# Fitting an antibody Fv to a charged helical site on Pseudomonas valyl-tRNA synthetase

A surface that mixes glutamates, lysines and nonpolar side chains poses an awkward problem: covering its greasy parts also takes water away from the neighbouring charges. That was the situation at this mostly helical site on Pseudomonas valyl-tRNA synthetase, whose sequence here may represent a single domain. All structures and binding effects below were computed, not measured in a laboratory.

Target: MKKLLILALAVFSLAANADENMNKCKKISAMAGEAMEARQRGDLLEDAMASVGDQSKFSNAVVMKAYGAPIGLSARLKEKAVVEFRNEAFAECYQAFN

Starting Fv: VH: QVQLQESGPGLVKPSETLSLTCTVSGFSVSLFPWHWVRQAPGKGLEWLGVIRISGKTYYNTPFTSRLTISVDTSKNQFSLKLSSVTAADTAVYYCARLPFILSAHWGQGTLVTVSS VL: EIVLTQSPDFQSVTPKEKVTITCRASQSVYQNLHWYQQKPDQSPKLLIKHATELESGIPSRFSGSGSGTDFTLTINSLEAEDAATYYCQQLDGNTVTFGQGTKLEIK

Folding the sequences together gives this model.
Amino acid sequence: MKKLLILALAVFSLAANADENMNKCKKISAMAGEAMEARQRGDLLEDAMASVGDQSKFSNAVVMKAYGAPIGLSARLKEKAVVEFRNEAFAECYQAFN
Amino acid sequence: QVQLQESGPGLVKPSETLSLTCTVSGFSVSLFPWHWVRQAPGKGLEWLGVIRISGKTYYNTPFTSRLTISVDTSKNQFSLKLSSVTAADTAVYYCARLPFILSAHWGQGTLVTVSS
Amino acid sequence: EIVLTQSPDFQSVTPKEKVTITCRASQSVYQNLHWYQQKPDQSPKLLIKHATELESGIPSRFSGSGSGTDFTLTINSLEAEDAATYYCQQLDGNTVTFGQGTKLEIK
């Protein structure tokens, strides 16, 4: 009973922490997607920095990173650039918190 | 923590294919772009190419006809093949995860000598 | 292709002096410019990422500045262990270039 309760609390605590980190990484991934969408549309950098994220040092760095990428020549290539960028941001975030 | 380790033959004969493998631990090879970089003795760093999450590869222009980068997800590895090597391909070869938003990770490097 | 040109190629420096190394990009790389230190027989070590962000574990005497095409790595008070070759690196979404390197030696 006592060992089972301790294990259940430990598992519950780990699951709660994992869910919180997952949610942070999903938000970072979504912001990265918005940044790359702005880049692929050809939006001005200043407009992207104003509209994407919260203008923090971190969100501005993500926008600046996206703007280093080339603009895709087709709608399919533009969408691929967005998906890859947000997946890379998610993966890096997930590794940093786990 | 993420670690990268190069492996493969240290000696390759001219005209043959140089083949190296990078084993990735602490991170899934299928979730990030992976790079190969080399450095000839006494020379600077030279980027060779990348394989992206999609499997798409981009190679440095001089190597486009000779270079293949591939991924083996079952072994959590990615690999380099450079065909038709000459003495000019003698170098230390690095596998790397280059900076994105947070950080970078480099292998130790492995010296490959092209010699008869 | 984006070309990165470092200056100087070589510098011999007295300990505790300030060292400045520059990197000029042939077109804007925004802040996607990183600095590495490499000692003999070692892998490159990341010092500065995204032009200005000090990597964890790197001494605060190292700093980076710049955006667009002109970037600077500064060592405010050179230590003997800072004798190394320094490289700038950019990533243009899909492709990478390195500067030619700057070798620092101790006088």

Binder residues are labelled VH or VL and numbered sequentially along each chain. Each step changed the template, meaning the best design up to that point.

## CDR-L1 and CDR-H3

Step 1 was VL N32W. The asparagine had hydrogen-bonded to the backbone of target M64 and rested against target K65. The change was predicted to impair binding and was dropped. No reliable pose emerged, but tryptophan was probably too bulky for a place where a small amide reached the backbone.

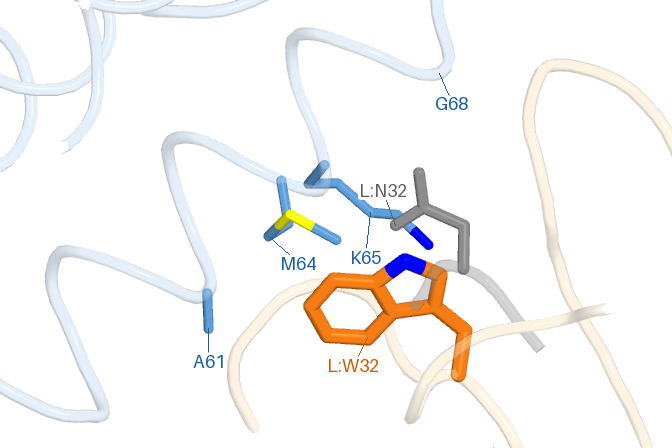
VL N32W near target M64 and K65, with the old side chain gray, the new one orange and target residues blue. Each close-up shows one of several predicted models, with close polar atoms joined by dashes; the description keeps to bonds found in a majority of the models.

In step 2, VH F100K replaced a ring that lay against target K65, F85, E88, A89 and E92. Predicted binding was severely impaired, so the phenylalanine stayed. The variant could not be placed with confidence. Despite the nearby glutamates, a flexible cation was presumably a poor substitute for a broad nonpolar face.

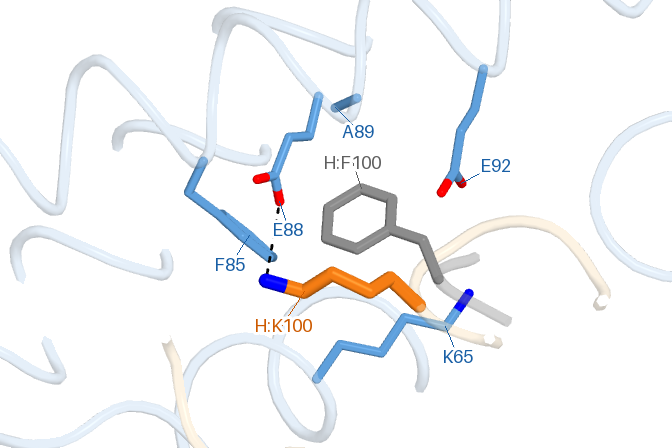
VH F100K among target K65, F85, E88, A89 and E92.

## The VH loops at target E84 and E88

Step 3 combined VH P33E and VH I53Y, at positions that had both touched target E88. The pair was predicted to impair binding and was set aside, with no dependable structure to inspect. Repulsion between glutamates or crowding by tyrosine could have been responsible.

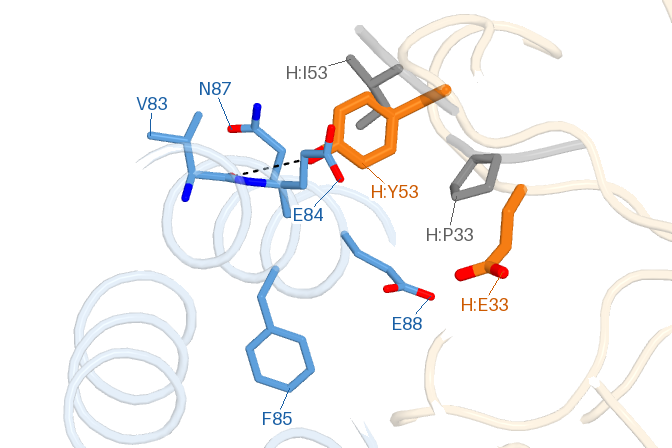
VH P33E and VH I53Y near target E84, N87 and E88.

Step 4 paired VH R52A with VH S54Y. The arginine had formed salt bridges with target E84 and E88, and the serine had hydrogen-bonded to target E84. Modelled binding was impaired, and the template stood. The pose was uncertain. Removing a positive partner for the acids was a plausible cause, although the tyrosine may have contributed.

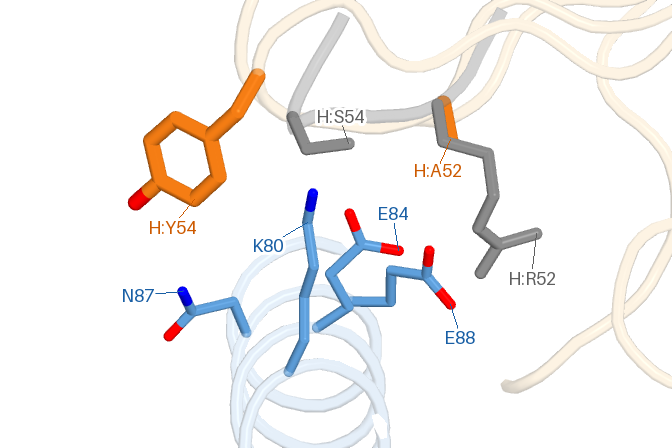
VH R52A and VH S54Y, laid onto the template's pose, near target K80, E84 and E88.

## Target K65 and the patches on either side

Step 5 introduced VL L91D, where leucine had only grazed target K65. This was predicted to improve binding, and the variant became the template. The aspartate formed a salt bridge with that lysine, which likely explained the gain. Elsewhere, VH I53 gained a backbone hydrogen bond to target E84 and VL N94 met target P70, while VH F32 lost contact with target E88.

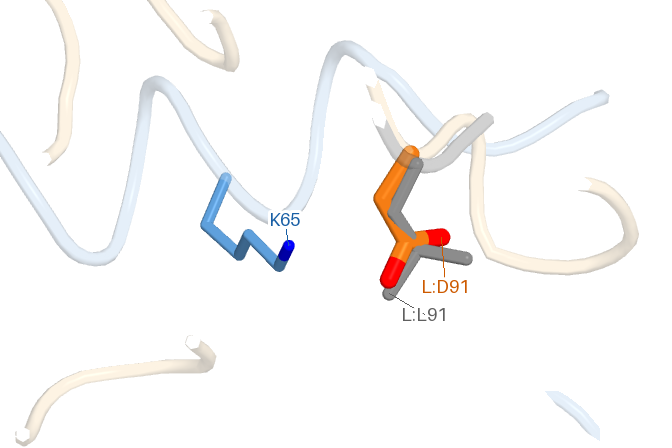
VL L91D beside target K65.

Step 6 made VH R52E and VL N32A together. The arginine had paired with target E84 and E88, while the asparagine had hydrogen-bonded to the backbone of target M64 and K65. The combination was predicted to impair binding greatly and was discarded. It gave no trustworthy pose. Facing acids with an acid and deleting the amide could each have been costly, but their effects could not be separated.

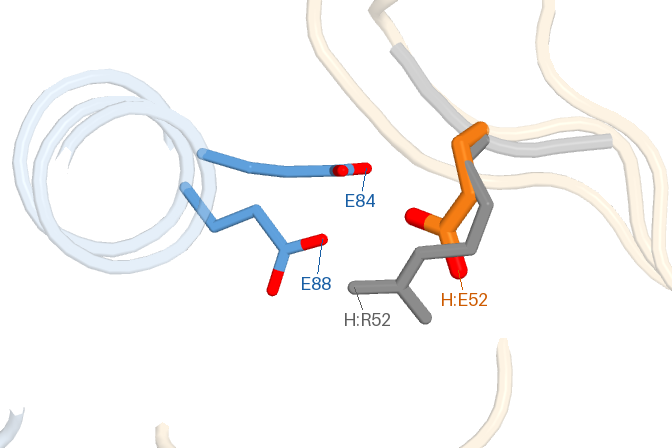
VH R52E, laid onto the template's pose, opposite target E84 and E88.

In step 7, VH P33H accompanied VL Y30L. The proline had touched target E88, and the tyrosine had covered target L45, M64, Y67 and G68. A large impairment of binding was predicted, and neither change was kept. The geometry remained unresolved. Leucine may have covered the patch less well than an aromatic ring, or histidine may have disturbed a loop shaped by proline.

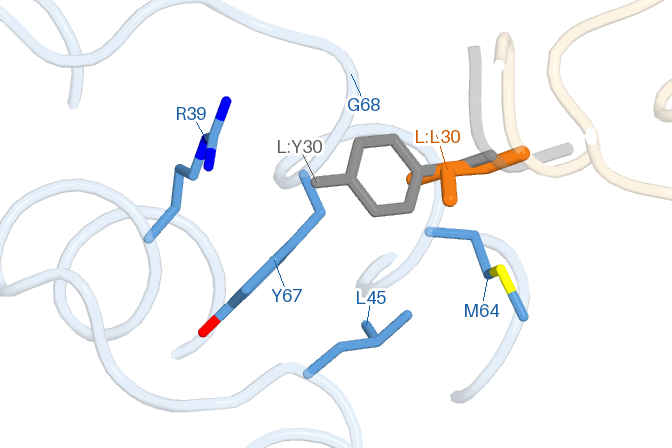
VL Y30L near target L45, M64, Y67 and G68.

## The VH arginines

Step 8, VH R97S, replaced a hydrogen-bond partner of target Q95. It was predicted to impair binding, so the arginine remained. Serine made no lasting contact with the target, probably because it was too short. Hydrogen bonds appeared from VH S54 to target E84 and from the VH S103 backbone to target E92, but VH R52 and VH I53 each lost some contact with target E84.

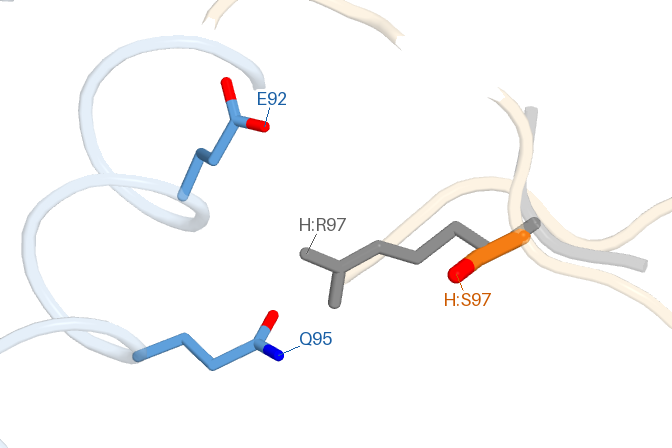
VH R97S near target E92 and Q95.

Step 9 tested VH R52H alone, replacing the arginine that bridged target E84 and E88. Computed binding was impaired, leaving the template as it was. Histidine hydrogen-bonded to target E88 without forming a salt bridge, and backbone hydrogen bonds from VH I53 and VH P99 were lost. Being shorter and mostly neutral, histidine likely lacked the reach and charge that suited these acids.

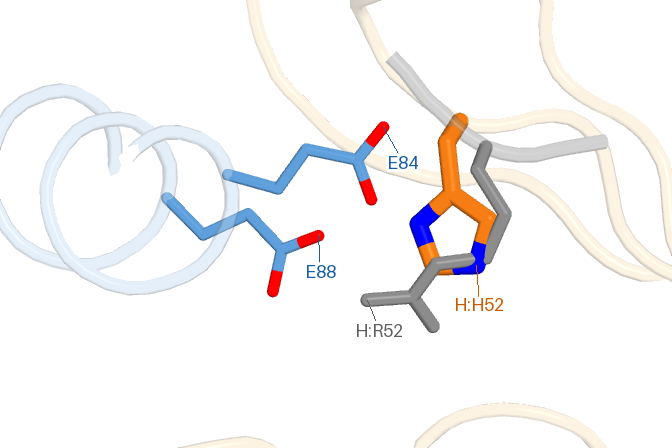
VH R52H facing target E84 and E88.

## CDR-L3 beside target G68

Step 10 was VL D92S. The aspartate had made only glancing contact with target G68, A69 and P70. The change was predicted to improve binding and joined the template.

Serine merely brushed target G68, so its own contacts did not explain the result. Elsewhere, VH F32 regained target E88, VL H50 met target A61, and the VH S103 backbone bonded to target E92, while VH I53 and VH P99 lost backbone hydrogen bonds. One possible benefit was the removal of a charge that had no partner.

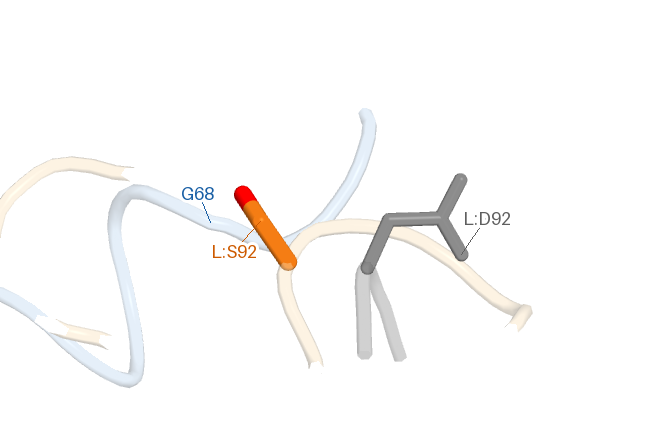
VL D92S beside target G68.

Step 11 changed that serine, with its faint contact to target G68, through VL S92E. Binding was predicted to be badly impaired, and serine was retained. No convincing pose was available. Since serine had outranked both aspartate and glutamate, the position seemed to disfavor negative charge, perhaps especially on a longer side chain.

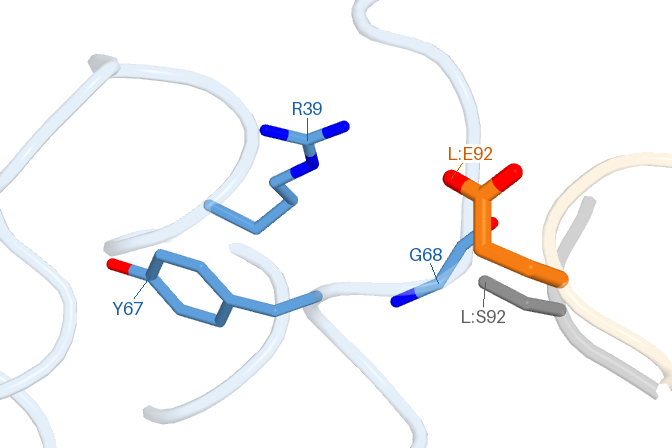
VL S92E near target R39, Y67 and G68.

## CDR-H1 and CDR-L2

Step 12 tried VH F32K, where the ring had leaned on target E88 and E92. Predicted binding was essentially unchanged, and the template was kept. Lysine only skimmed target E88 and A91, forming no salt bridge. VH L31 picked up target A91 and Y94, while VH F27 traded the former for the latter, so the neighbours may have compensated for the missing ring.

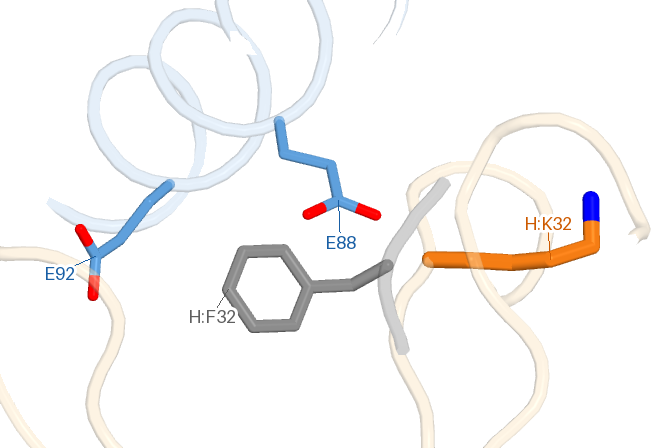
VH F32K near target E88 and E92.

In step 13, VL E53T replaced a glutamate in marginal contact with target K57 and A61. An improvement in binding was predicted, and threonine was carried forward. It hardly touched target K57 itself, but neighbouring VL T52 gained a backbone hydrogen bond to that lysine, while VL N32 lost its packing against target K65. The benefit may have been indirect, through the way the loop settled.

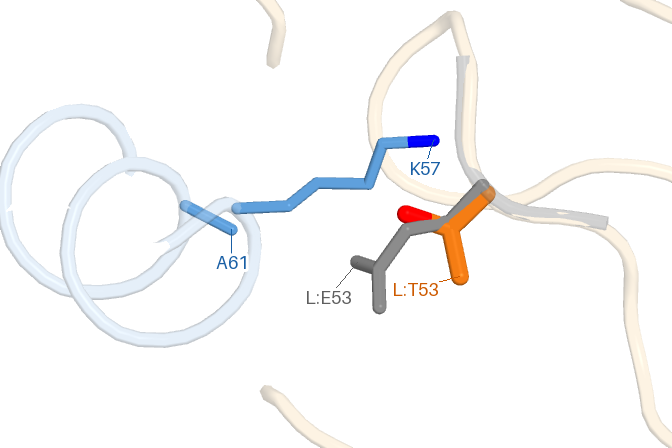
VL E53T near target K57 and A61.

## The helix bearing target E88 to Q95, and target K65

Step 14 combined VH F32N and VH L102I. The phenylalanine had contacted target E88 and E92, and the leucine had met target E92 through packing and a backbone hydrogen bond. Together they were predicted to improve binding, and both entered the template.

The asparagine hydrogen-bonded to target Q95, and isoleucine preserved the leucine's contacts. VH I101 added packing against target E92, and VL D91 added a backbone hydrogen bond to target K65. Meanwhile, VH R52 lost its salt bridge to target E84, and VH F27 and VH P33 lost some packing. The new polar contact or the branched residue's effect on CDR-H3 could have helped, but neither change was tested alone.

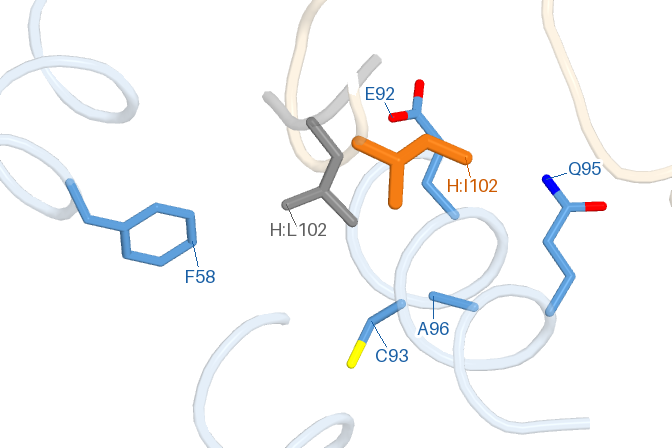
VH L102I near target F58, E92, C93, Q95 and A96.

Step 15 joined VH R52P with VL D91G, replacing the salt-bridge partners of target E88 and K65, respectively. This was predicted to impair binding and was not adopted. Proline had no stable target contact, and glycine kept only the backbone hydrogen bond to target K65. VH P33 and VH F100 gained packing against target E88, apparently too little to offset the lost charge pairs or any change in loop shape.

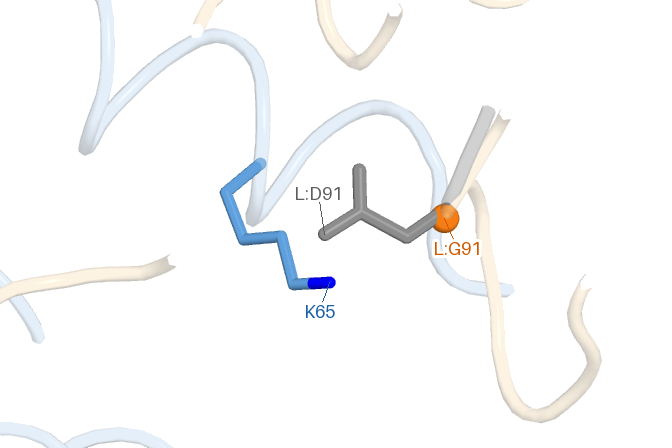
VL D91G beside target K65.

## The whole interface

The best design was the template from step 14, carrying VH F32N and L102I with VL E53T, L91D and D92S. Relative to the start, it was predicted to improve binding greatly.

Final Fv: VH: QVQLQESGPGLVKPSETLSLTCTVSGFSVSLNPWHWVRQAPGKGLEWLGVIRISGKTYYNTPFTSRLTISVDTSKNQFSLKLSSVTAADTAVYYCARLPFIISAHWGQGTLVTVSS VL: EIVLTQSPDFQSVTPKEKVTITCRASQSVYQNLHWYQQKPDQSPKLLIKHATTLESGIPSRFSGSGSGTDFTLTINSLEAEDAATYYCQQDSGNTVTFGQGTKLEIK

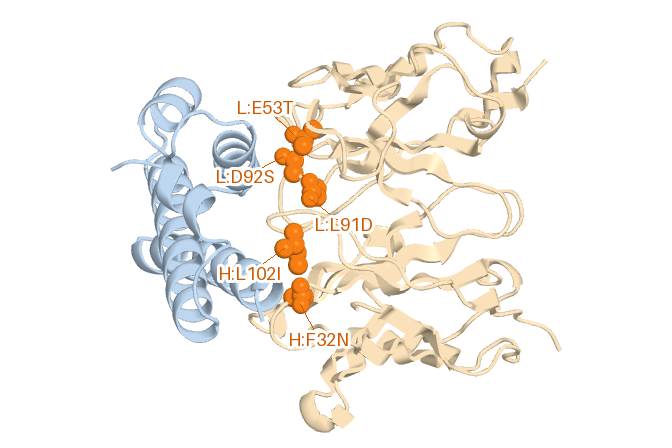
The final complex, with the target pale blue, the binder pale orange and side chains that differ from the start shown as orange spheres.

The predictions favored a nonpolar core flanked by matched charges. An aromatic ring at VH 100 covered target F85 and A89, while the backbones of VH I101 and I102 bonded to target E92. Arginine at VH 52 suited target E88, and aspartate at VL 91 suited target K65. A small amide at VL 32 reached the target backbone, and arginine was preferred to serine at VH 97. Tyrosine at VL 30, asparagine at VH 32 and isoleucine at VH 102 were supported only by paired changes.

At the lightly contacting positions VL 53 and VL 92, the predictions favored small, neutral, polar side chains over acids. They also argued against bulk at VL 32, lysine in place of the VH 100 ring, and giving up the long positive side chain at VH 52.